A nanobody against a DUF4327 domain-containing protein

Our target is a DUF4327 domain-containing protein from Cyanophyceae, with this sequence: MDTAVKYDIEFIKDEARQLVSKGVVNRQQPIYTLCKYVSEREWPLFELELEKNEFLLRDRIIDLLSHERWEED

The nanobody we start from is: DVQLVESGGGLVQPGGSLRLSCAASGRTFDVHAMGWFRQAPGKEREFIGAIPWGSGKTYYALSEYGRFTISRDNSKNTLYLQMNSLRPEDTAVYYCAAGTLLLTLLRGEETYWGQGTLVTVSS

In silico complex, binder last:
Amino acid sequence: MDTAVKYDIEFIKDEARQLVSKGVVNRQQPIYTLCKYVSEREWPLFELELEKNEFLLRDRIIDLLSHERWEED
Amino acid sequence: DVQLVESGGGLVQPGGSLRLSCAASGRTFDVHAMGWFRQAPGKEREFIGAIPWGSGKTYYALSEYGRFTISRDNSKNTLYLQMNSLRPEDTAVYYCAAGTLLLTLLRGEETYWGQGTLVTVSS
Repeated sequence: MDTAVKYDIEFIKDEARQLVSKGVVNRQQPIYTLCKYVSEREWPLFELELEKNEFLLRDRIIDLLSHERWEED
Repeated sequence: DVQLVESGGGLVQPGGSLRLSCAASGRTFDVHAMGWFRQAPGKEREFIGAIPWGSGKTYYALSEYGRFTISRDNSKNTLYLQMNSLRPEDTAVYYCAAGTLLLTLLRGEETYWGQGTLVTVSS
């Protein structure tokens, strides 16, 4: 309703890549670090999408940016 | 600073097609996303779509039904908007936008704007 686009997992990955590229975050930091760069309105949508794709907020950004996400026990 | 120059606007008949161009120049090292907006008379500026600069997939407004296609030519620092099956309600000033992040561009915050190019769809 209040968003211009659907925040799918690829959108989240693209934003994370840009933040890493700019040196604002690094790949070893937890995914929840992204919270500082997403508005309060948008962050719950990111969390939902991350959960849907089986990412935990404590996972590292490097895990989000890999093309494979199968290393969970 | 970043300068954005739109071109390609004009008068087109309903059902027609038009391709808009946006040439980017200046200090583009802080720019990581570009996109298109439009503003019809008496309406608020409306997001059309955006693309991360350099790589990534194109993101279109949820209201978009596939008549518009955004592309880029990195060798020319140019963003394009291909508009097909145009309707009178597409009449608007079309703006190219560039931002530091895709999210800030979507909000219109920390965003560079072109002067706009007018598209009129009429018989």

Every structure here is a prediction, and every change in binding is a computer model's judgment of those structures, with nothing measured.

We begin with three mutations in the binder: K57S in CDR2, and L101I and L103G in CDR3. The starting nanobody cannot be placed reliably on the target, so we cannot say what the old residues touch. The modelled interface deteriorates. The variant's placement is uncertain too, which leaves no contacts to explain the result, and the starting design remains the current lead.

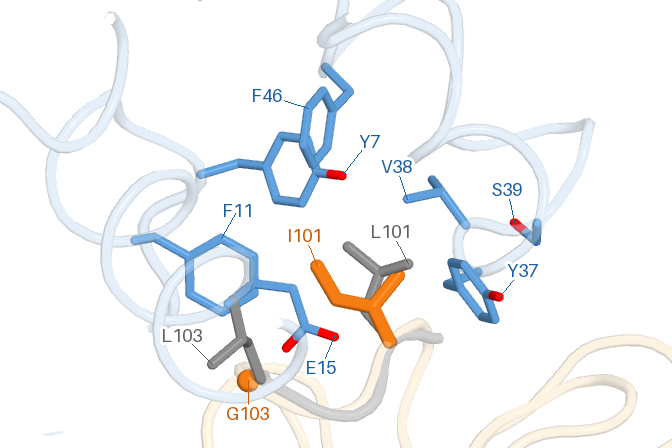
L101I and L103G near target F11, E15 and V38, with the old binder laid onto the new pose, old side chains in gray, new ones in orange and target residues in blue. Dashes in these pictures mark polar contacts in a single prediction; a bond that most other predictions lack is treated as absent in the text.

Next we combine D30E in the binder's CDR1 with L102Y and R107H in CDR3, again without known contacts for the old residues. Together they are expected to reduce affinity. There is still no dependable pose, and we cannot assign the loss to any one mutation.

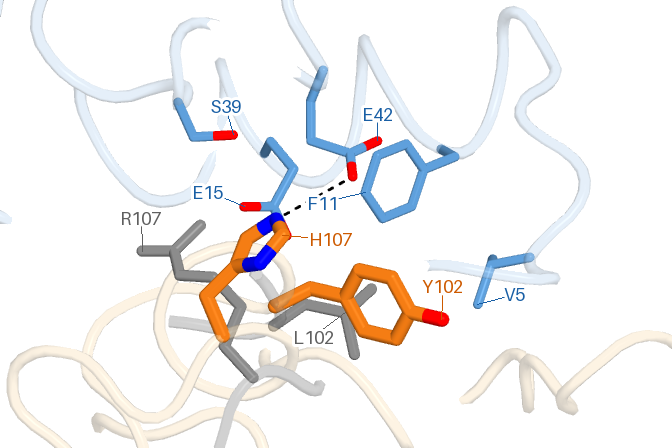
L102Y and R107H, with target F11, E15 and E42.

Now take Y59N alone, which replaces a CDR2 tyrosine, its partners unknown, with a small amide. Here the modelled interface deteriorates. The ring may be useful, but without a trustworthy structure that is only a guess, and we keep the tyrosine.

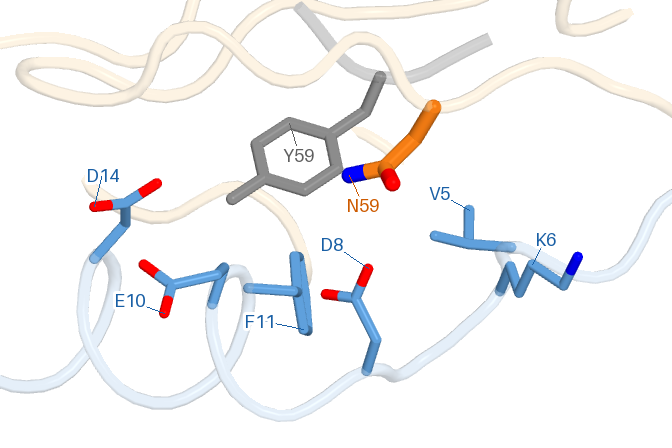
Y59N beside target E10, F11 and D14.

L106F exchanges a CDR3 leucine, also without assigned contacts, for a larger aromatic residue. Predicted affinity stays about the same. The nanobody's position remains unresolved, so we learn little about this site and stay with the starting design.

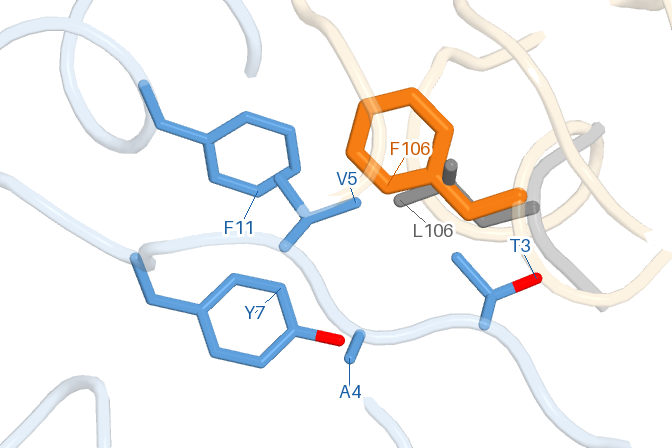
L106F near target V5, Y7 and F11.

The next round tries T100W, putting tryptophan in place of a small CDR3 threonine whose contacts we cannot tell. The modelled interface improves greatly, and we now have a credible pose. Binder W100 lies against target L19, K22 and Y37, with a backbone hydrogen bond to K22. A leucine, a tyrosine and the hydrocarbon stem of a lysine make a good surface for a broad indole ring, which probably anchors the loop in a way threonine cannot. This becomes the current lead.

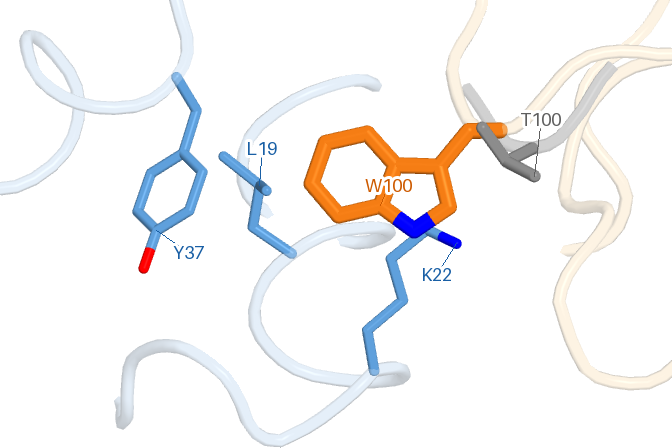
T100W with target L19, K22 and Y37.

Two positions along, we try L102S. The binder's leucine rests on F11 and E15 in a target helix, and its backbone hydrogen-bonds to E15. This mutation is expected to reduce affinity. Serine keeps the backbone bond and the F11 contact, and even adds hydrogen bonds to target E15 and Q18, but both it and binder L101 lose their packing against E15. The new polar bonds, which must compete with water, apparently do not repay that loss. We keep the leucine.

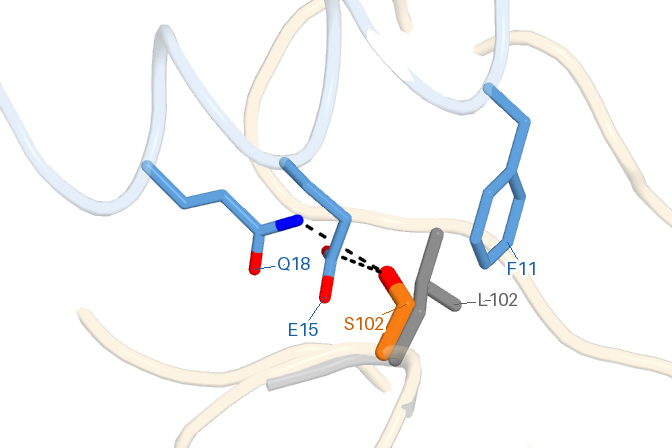
L102S alongside target F11, E15 and Q18.

Then comes a mutation in each binder loop: H32W, S55F and W100Q. H32 in CDR1 has no lasting contact with the target, S55 in CDR2 hydrogen-bonds to target D14, and W100 covers target L19, K22 and Y37. The modelled interface deteriorates sharply, and the pose becomes unreliable. Given what tryptophan brought, its removal is the natural suspect, although the two new bulky residues may contribute.

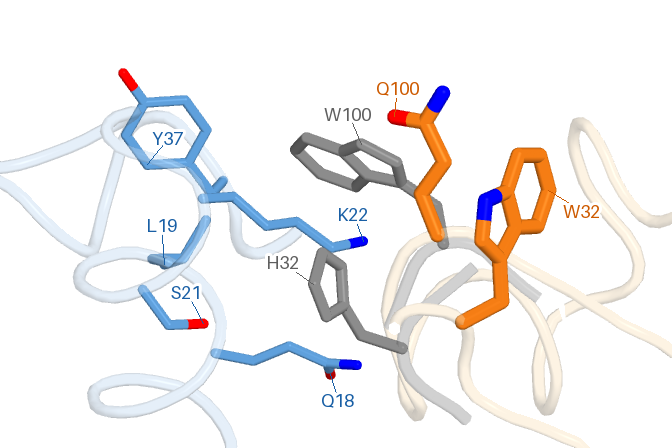
W100Q and H32W near target Q18, L19, K22 and Y37.

What about L102G? This removes the binder side chain that meets target F11 and E15. A large reduction in affinity is expected, and the nanobody can no longer be placed with confidence. Glycine fares worse than serine did, plausibly because it gives up all side-chain packing and also makes the loop more flexible.

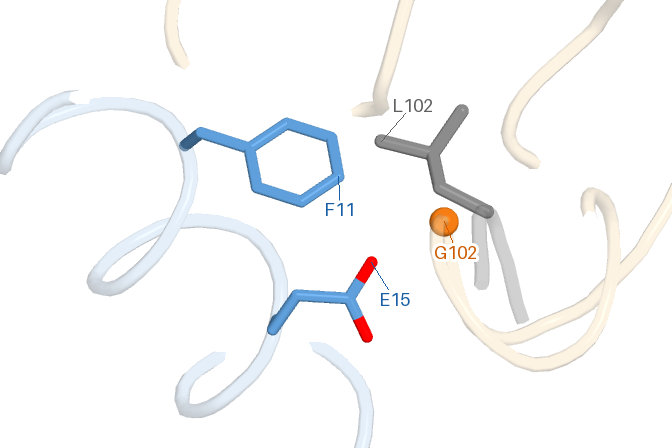
L102G with target F11 and E15.

Staying in CDR3, we combine W100L, L102N and L106I. On the target, the tryptophan touches L19, K22 and Y37, the first leucine F11 and E15, and the second V5 and F11. The result is a severe deterioration of the modelled interface, with no convincing pose. Shrinking the ring and making position 102 polar could both cost hydrophobic contact, but this round cannot separate the three effects.

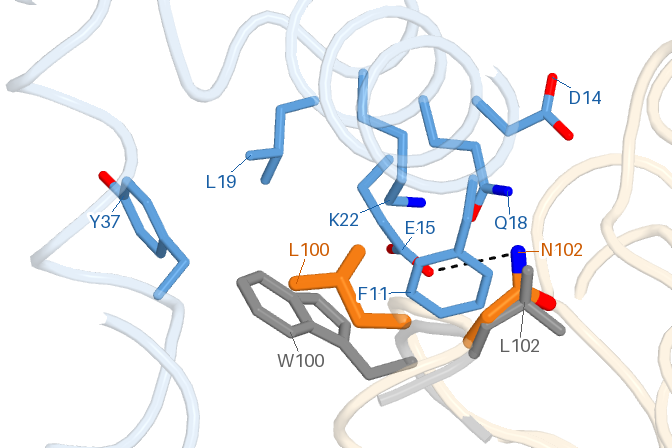
L102N and W100L among target F11, E15, L19, K22 and Y37.

L106M changes only the binder leucine that sits against target V5 and F11, swapping it for an unbranched hydrophobic chain. It is expected to reduce affinity substantially. Methionine reaches the same target residues, so the contacts do not explain the drop. Its extra flexibility might carry a cost, but all we can really say is that similar chemistry does not guarantee a similar prediction.

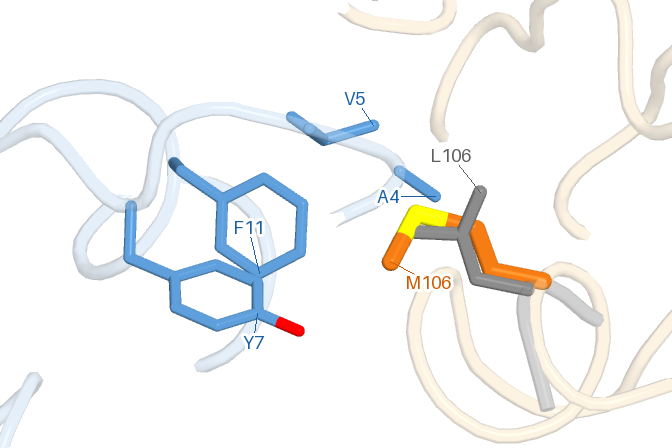
L106M beside target V5, Y7 and F11.

We turn to L103P. This CDR3 leucine nestles among target Y7, F11, E15 and V38. With proline, the modelled interface deteriorates heavily and the binding geometry becomes uncertain. Proline restricts the backbone and lacks an amide hydrogen, so it may distort the loop as well as fill this largely hydrophobic site poorly. The current lead still carries T100W alone.

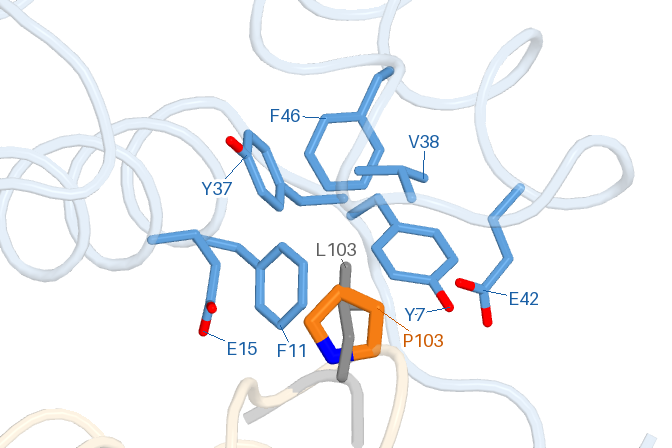
L103P surrounded by target Y7, F11, E15 and V38.

Over in CDR2, G54S adds a small side chain where the binder only grazes target R17. The modelled interface is essentially unchanged. Serine brushes target D14, R17 and Q18, while binder Y59 loses its packing against D14. This looks like an edge position with little to gain from serine, and we retain glycine.

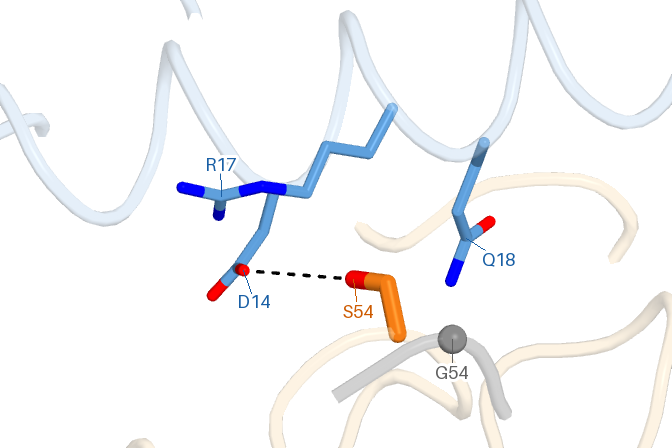
G54S near target D14, R17 and Q18.

Also in CDR2 is Y59H. The binder's tyrosine leans on target V5, F11 and D14, and hydrogen-bonds to D14 and the backbone of E10. Histidine is expected to enhance affinity. It settles against target E10 and F11 and keeps a hydrogen bond to D14, while the binder's framework residue L62 gains contact with target K6. A compact polar ring may let this region sit more snugly. Asparagine, polar but ringless, did worse than tyrosine, though in a design with no reliable pose. Y59H joins T100W in the current lead.

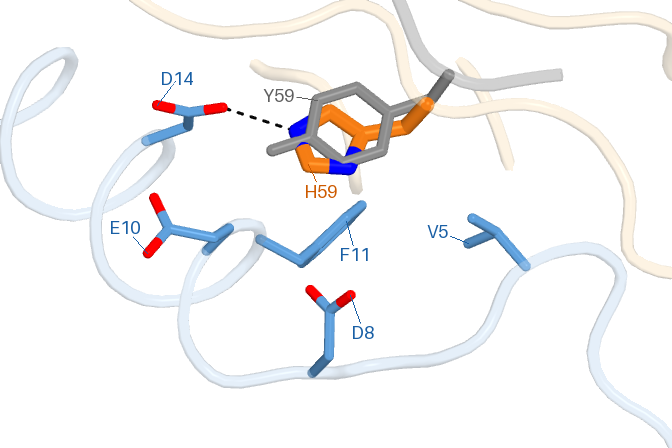
Y59H with target V5, E10, F11 and D14.

From there we try L103R. The binder's leucine now contacts target Y7, F11, E15, V38, E42 and F46, with a backbone hydrogen bond to E15. The modelled interface deteriorates drastically, leaving no dependable pose. The nearby glutamates might seem to invite arginine, but the rest of the site is aromatic or aliphatic and probably cannot accommodate a long, charged chain.

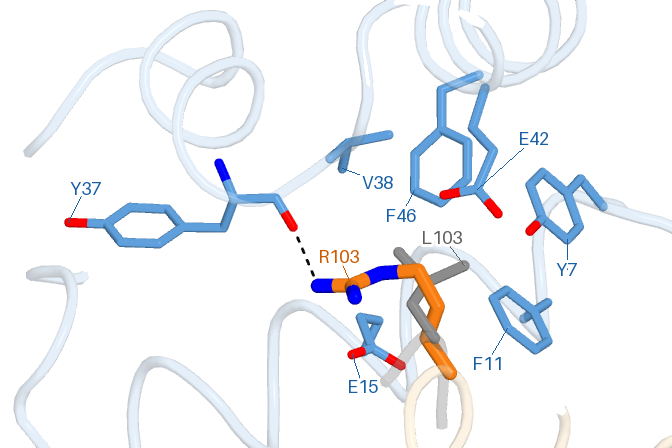
L103R among target F11, E15, V38, E42 and F46.

In CDR1, V31T alters a binder residue that hydrogen-bonds through its backbone to target K22. We see no appreciable change in predicted affinity. Threonine makes the same bond, as you might expect when a similarly shaped side chain sits on a backbone that does the work. The current lead stays as it is.

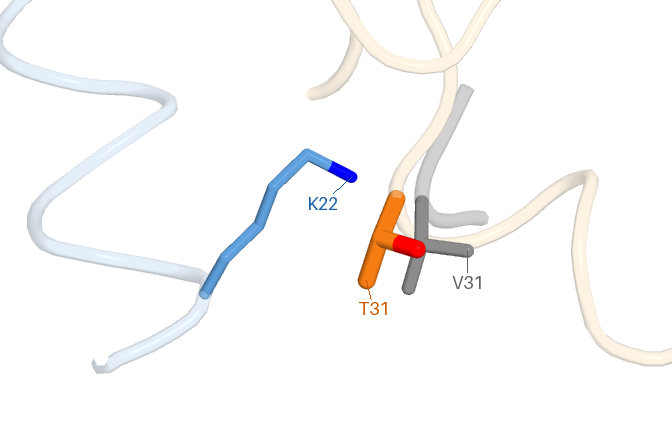
V31T next to target K22.

The following round brings together H59Y, L101Y and R107N. Binder H59 touches target E10 and F11 and bonds to D14. In CDR3, L101 lies along target E15, Q18 and L19, and R107 forms a salt bridge with target E42. This set is expected to reduce affinity greatly, and the pose is no longer reliable. Tyrosine at 59 supported a clear pose before, so crowding at 101 or loss of the salt bridge probably contributes, though neither is tested alone.

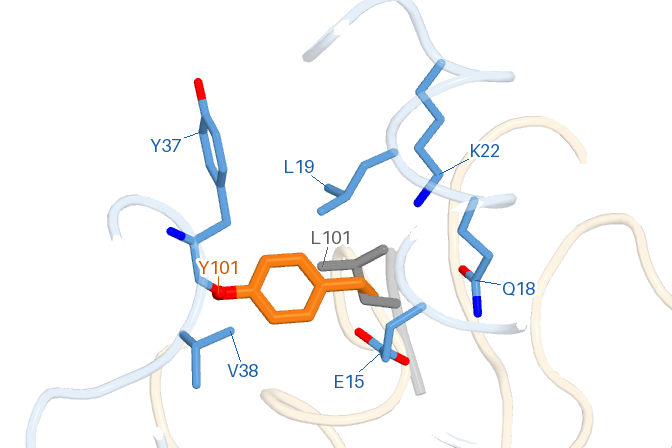
L101Y with target E15, Q18, L19 and Y37.

Now consider V31I, W53Q and L103V. Binder V31 makes its backbone bond to target K22, W53 in CDR2 makes one to target Q18, and L103 occupies the site around target F11, V38 and F46. The modelled interface improves. Q53 keeps the backbone bond, rests against target Q18 and K22, and adds hydrogen bonds to S21 and K22. Binder I31 behaves as valine did, and V103 preserves leucine's contacts except with target Y7. Glutamine's fit to this polar stretch of helix is an attractive explanation, but the credit belongs to the set. We carry all three forward.

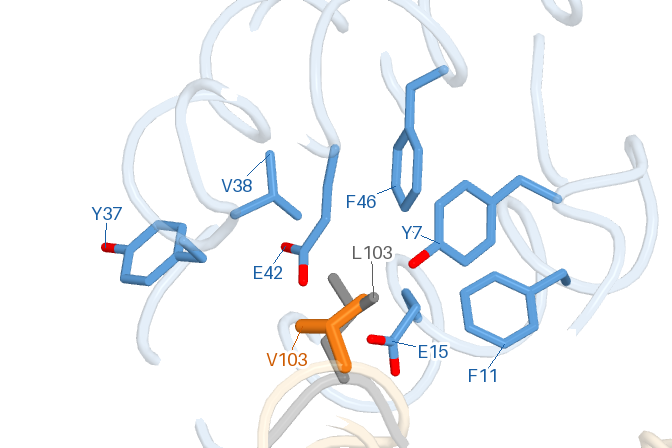
L103V amid target Y7, F11, E15, V38 and F46.

We then try P52R, Q53A and W100V. Binder P52 in CDR2 sits against target D14 and Q18, Q53 engages target Q18, S21 and K22, and W100 covers target L19, K22, V24 and Y37. A steep reduction in affinity is expected. Arginine forms salt bridges with target D14 and E15, but alanine has no persistent contact and valine reaches only K22. Elsewhere, binder I31 shifts its backbone bond from target K22 to Q18, binder K57 loses its hold on target E10 and D14, and binder F47 picks up target V5. The new salt bridges seem unable to offset the lost packing and hydrogen bonds, so we keep the current lead.

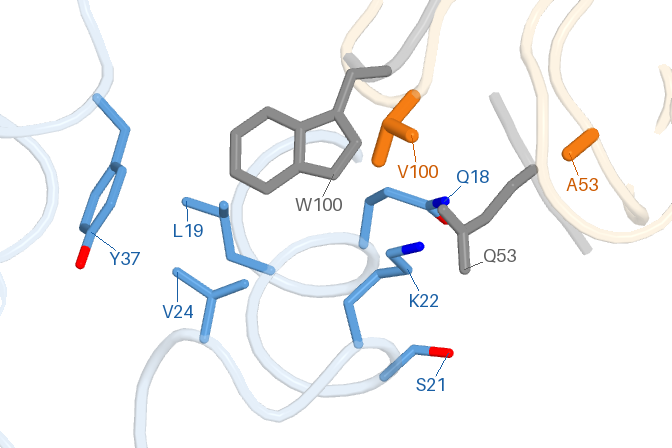
W100V and Q53A with target Q18, L19, S21, K22 and Y37.

The best design overall therefore carries V31I, W53Q, Y59H, T100W and L103V. Its modelled interface is confidently placed and greatly improved over the start, and its sequence is: DVQLVESGGGLVQPGGSLRLSCAASGRTFDIHAMGWFRQAPGKEREFIGAIPQGSGKTHYALSEYGRFTISRDNSKNTLYLQMNSLRPEDTAVYYCAAGWLLVTLLRGEETYWGQGTLVTVSS

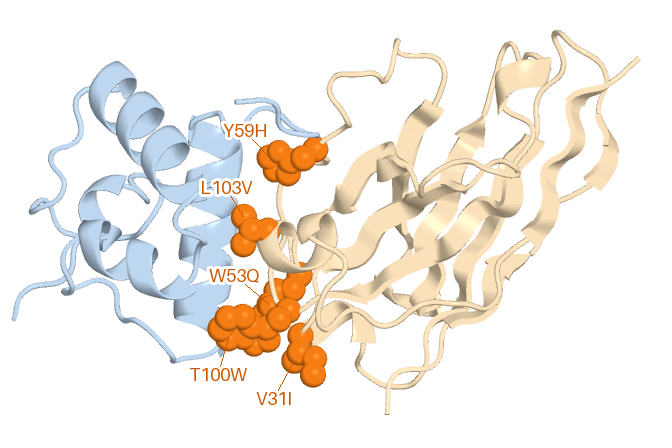
The whole final complex, with the target in pale blue, the binder in pale orange and side chains that differ from the start as orange spheres.

So what does this target want from a binder? Above all, the predictions favor a hydrophobic CDR3. Tryptophan at binder position 100, over target L19, K22, V24 and Y37, has the clearest support. Beside it they favor leucine at 102 against target F11 and E15, leucine or valine at 103 toward target V38 and F46, and leucine at 106 against target V5 and F11. Binder L101 along the helix and the salt bridge from R107 to target E42 complete the loop's contacts, though their separate worth is untested.

In CDR2, the predictions favor polar residues that both pack and hydrogen-bond: histidine at 59 facing target E10, F11 and D14, and, less certainly, glutamine at 53 facing target Q18, S21 and K22. Binder K57 pairs with target D8, and framework F47 and L62 meet the target's N-terminal segment, while binder positions 31 and 54 tolerate the small changes tried. The predictions argue against shrinking the binder's residue 100, stripping the leucine from 102, putting proline or arginine at 103 or methionine at 106, and giving up hydrophobic packing for an extra hydrogen bond or salt bridge.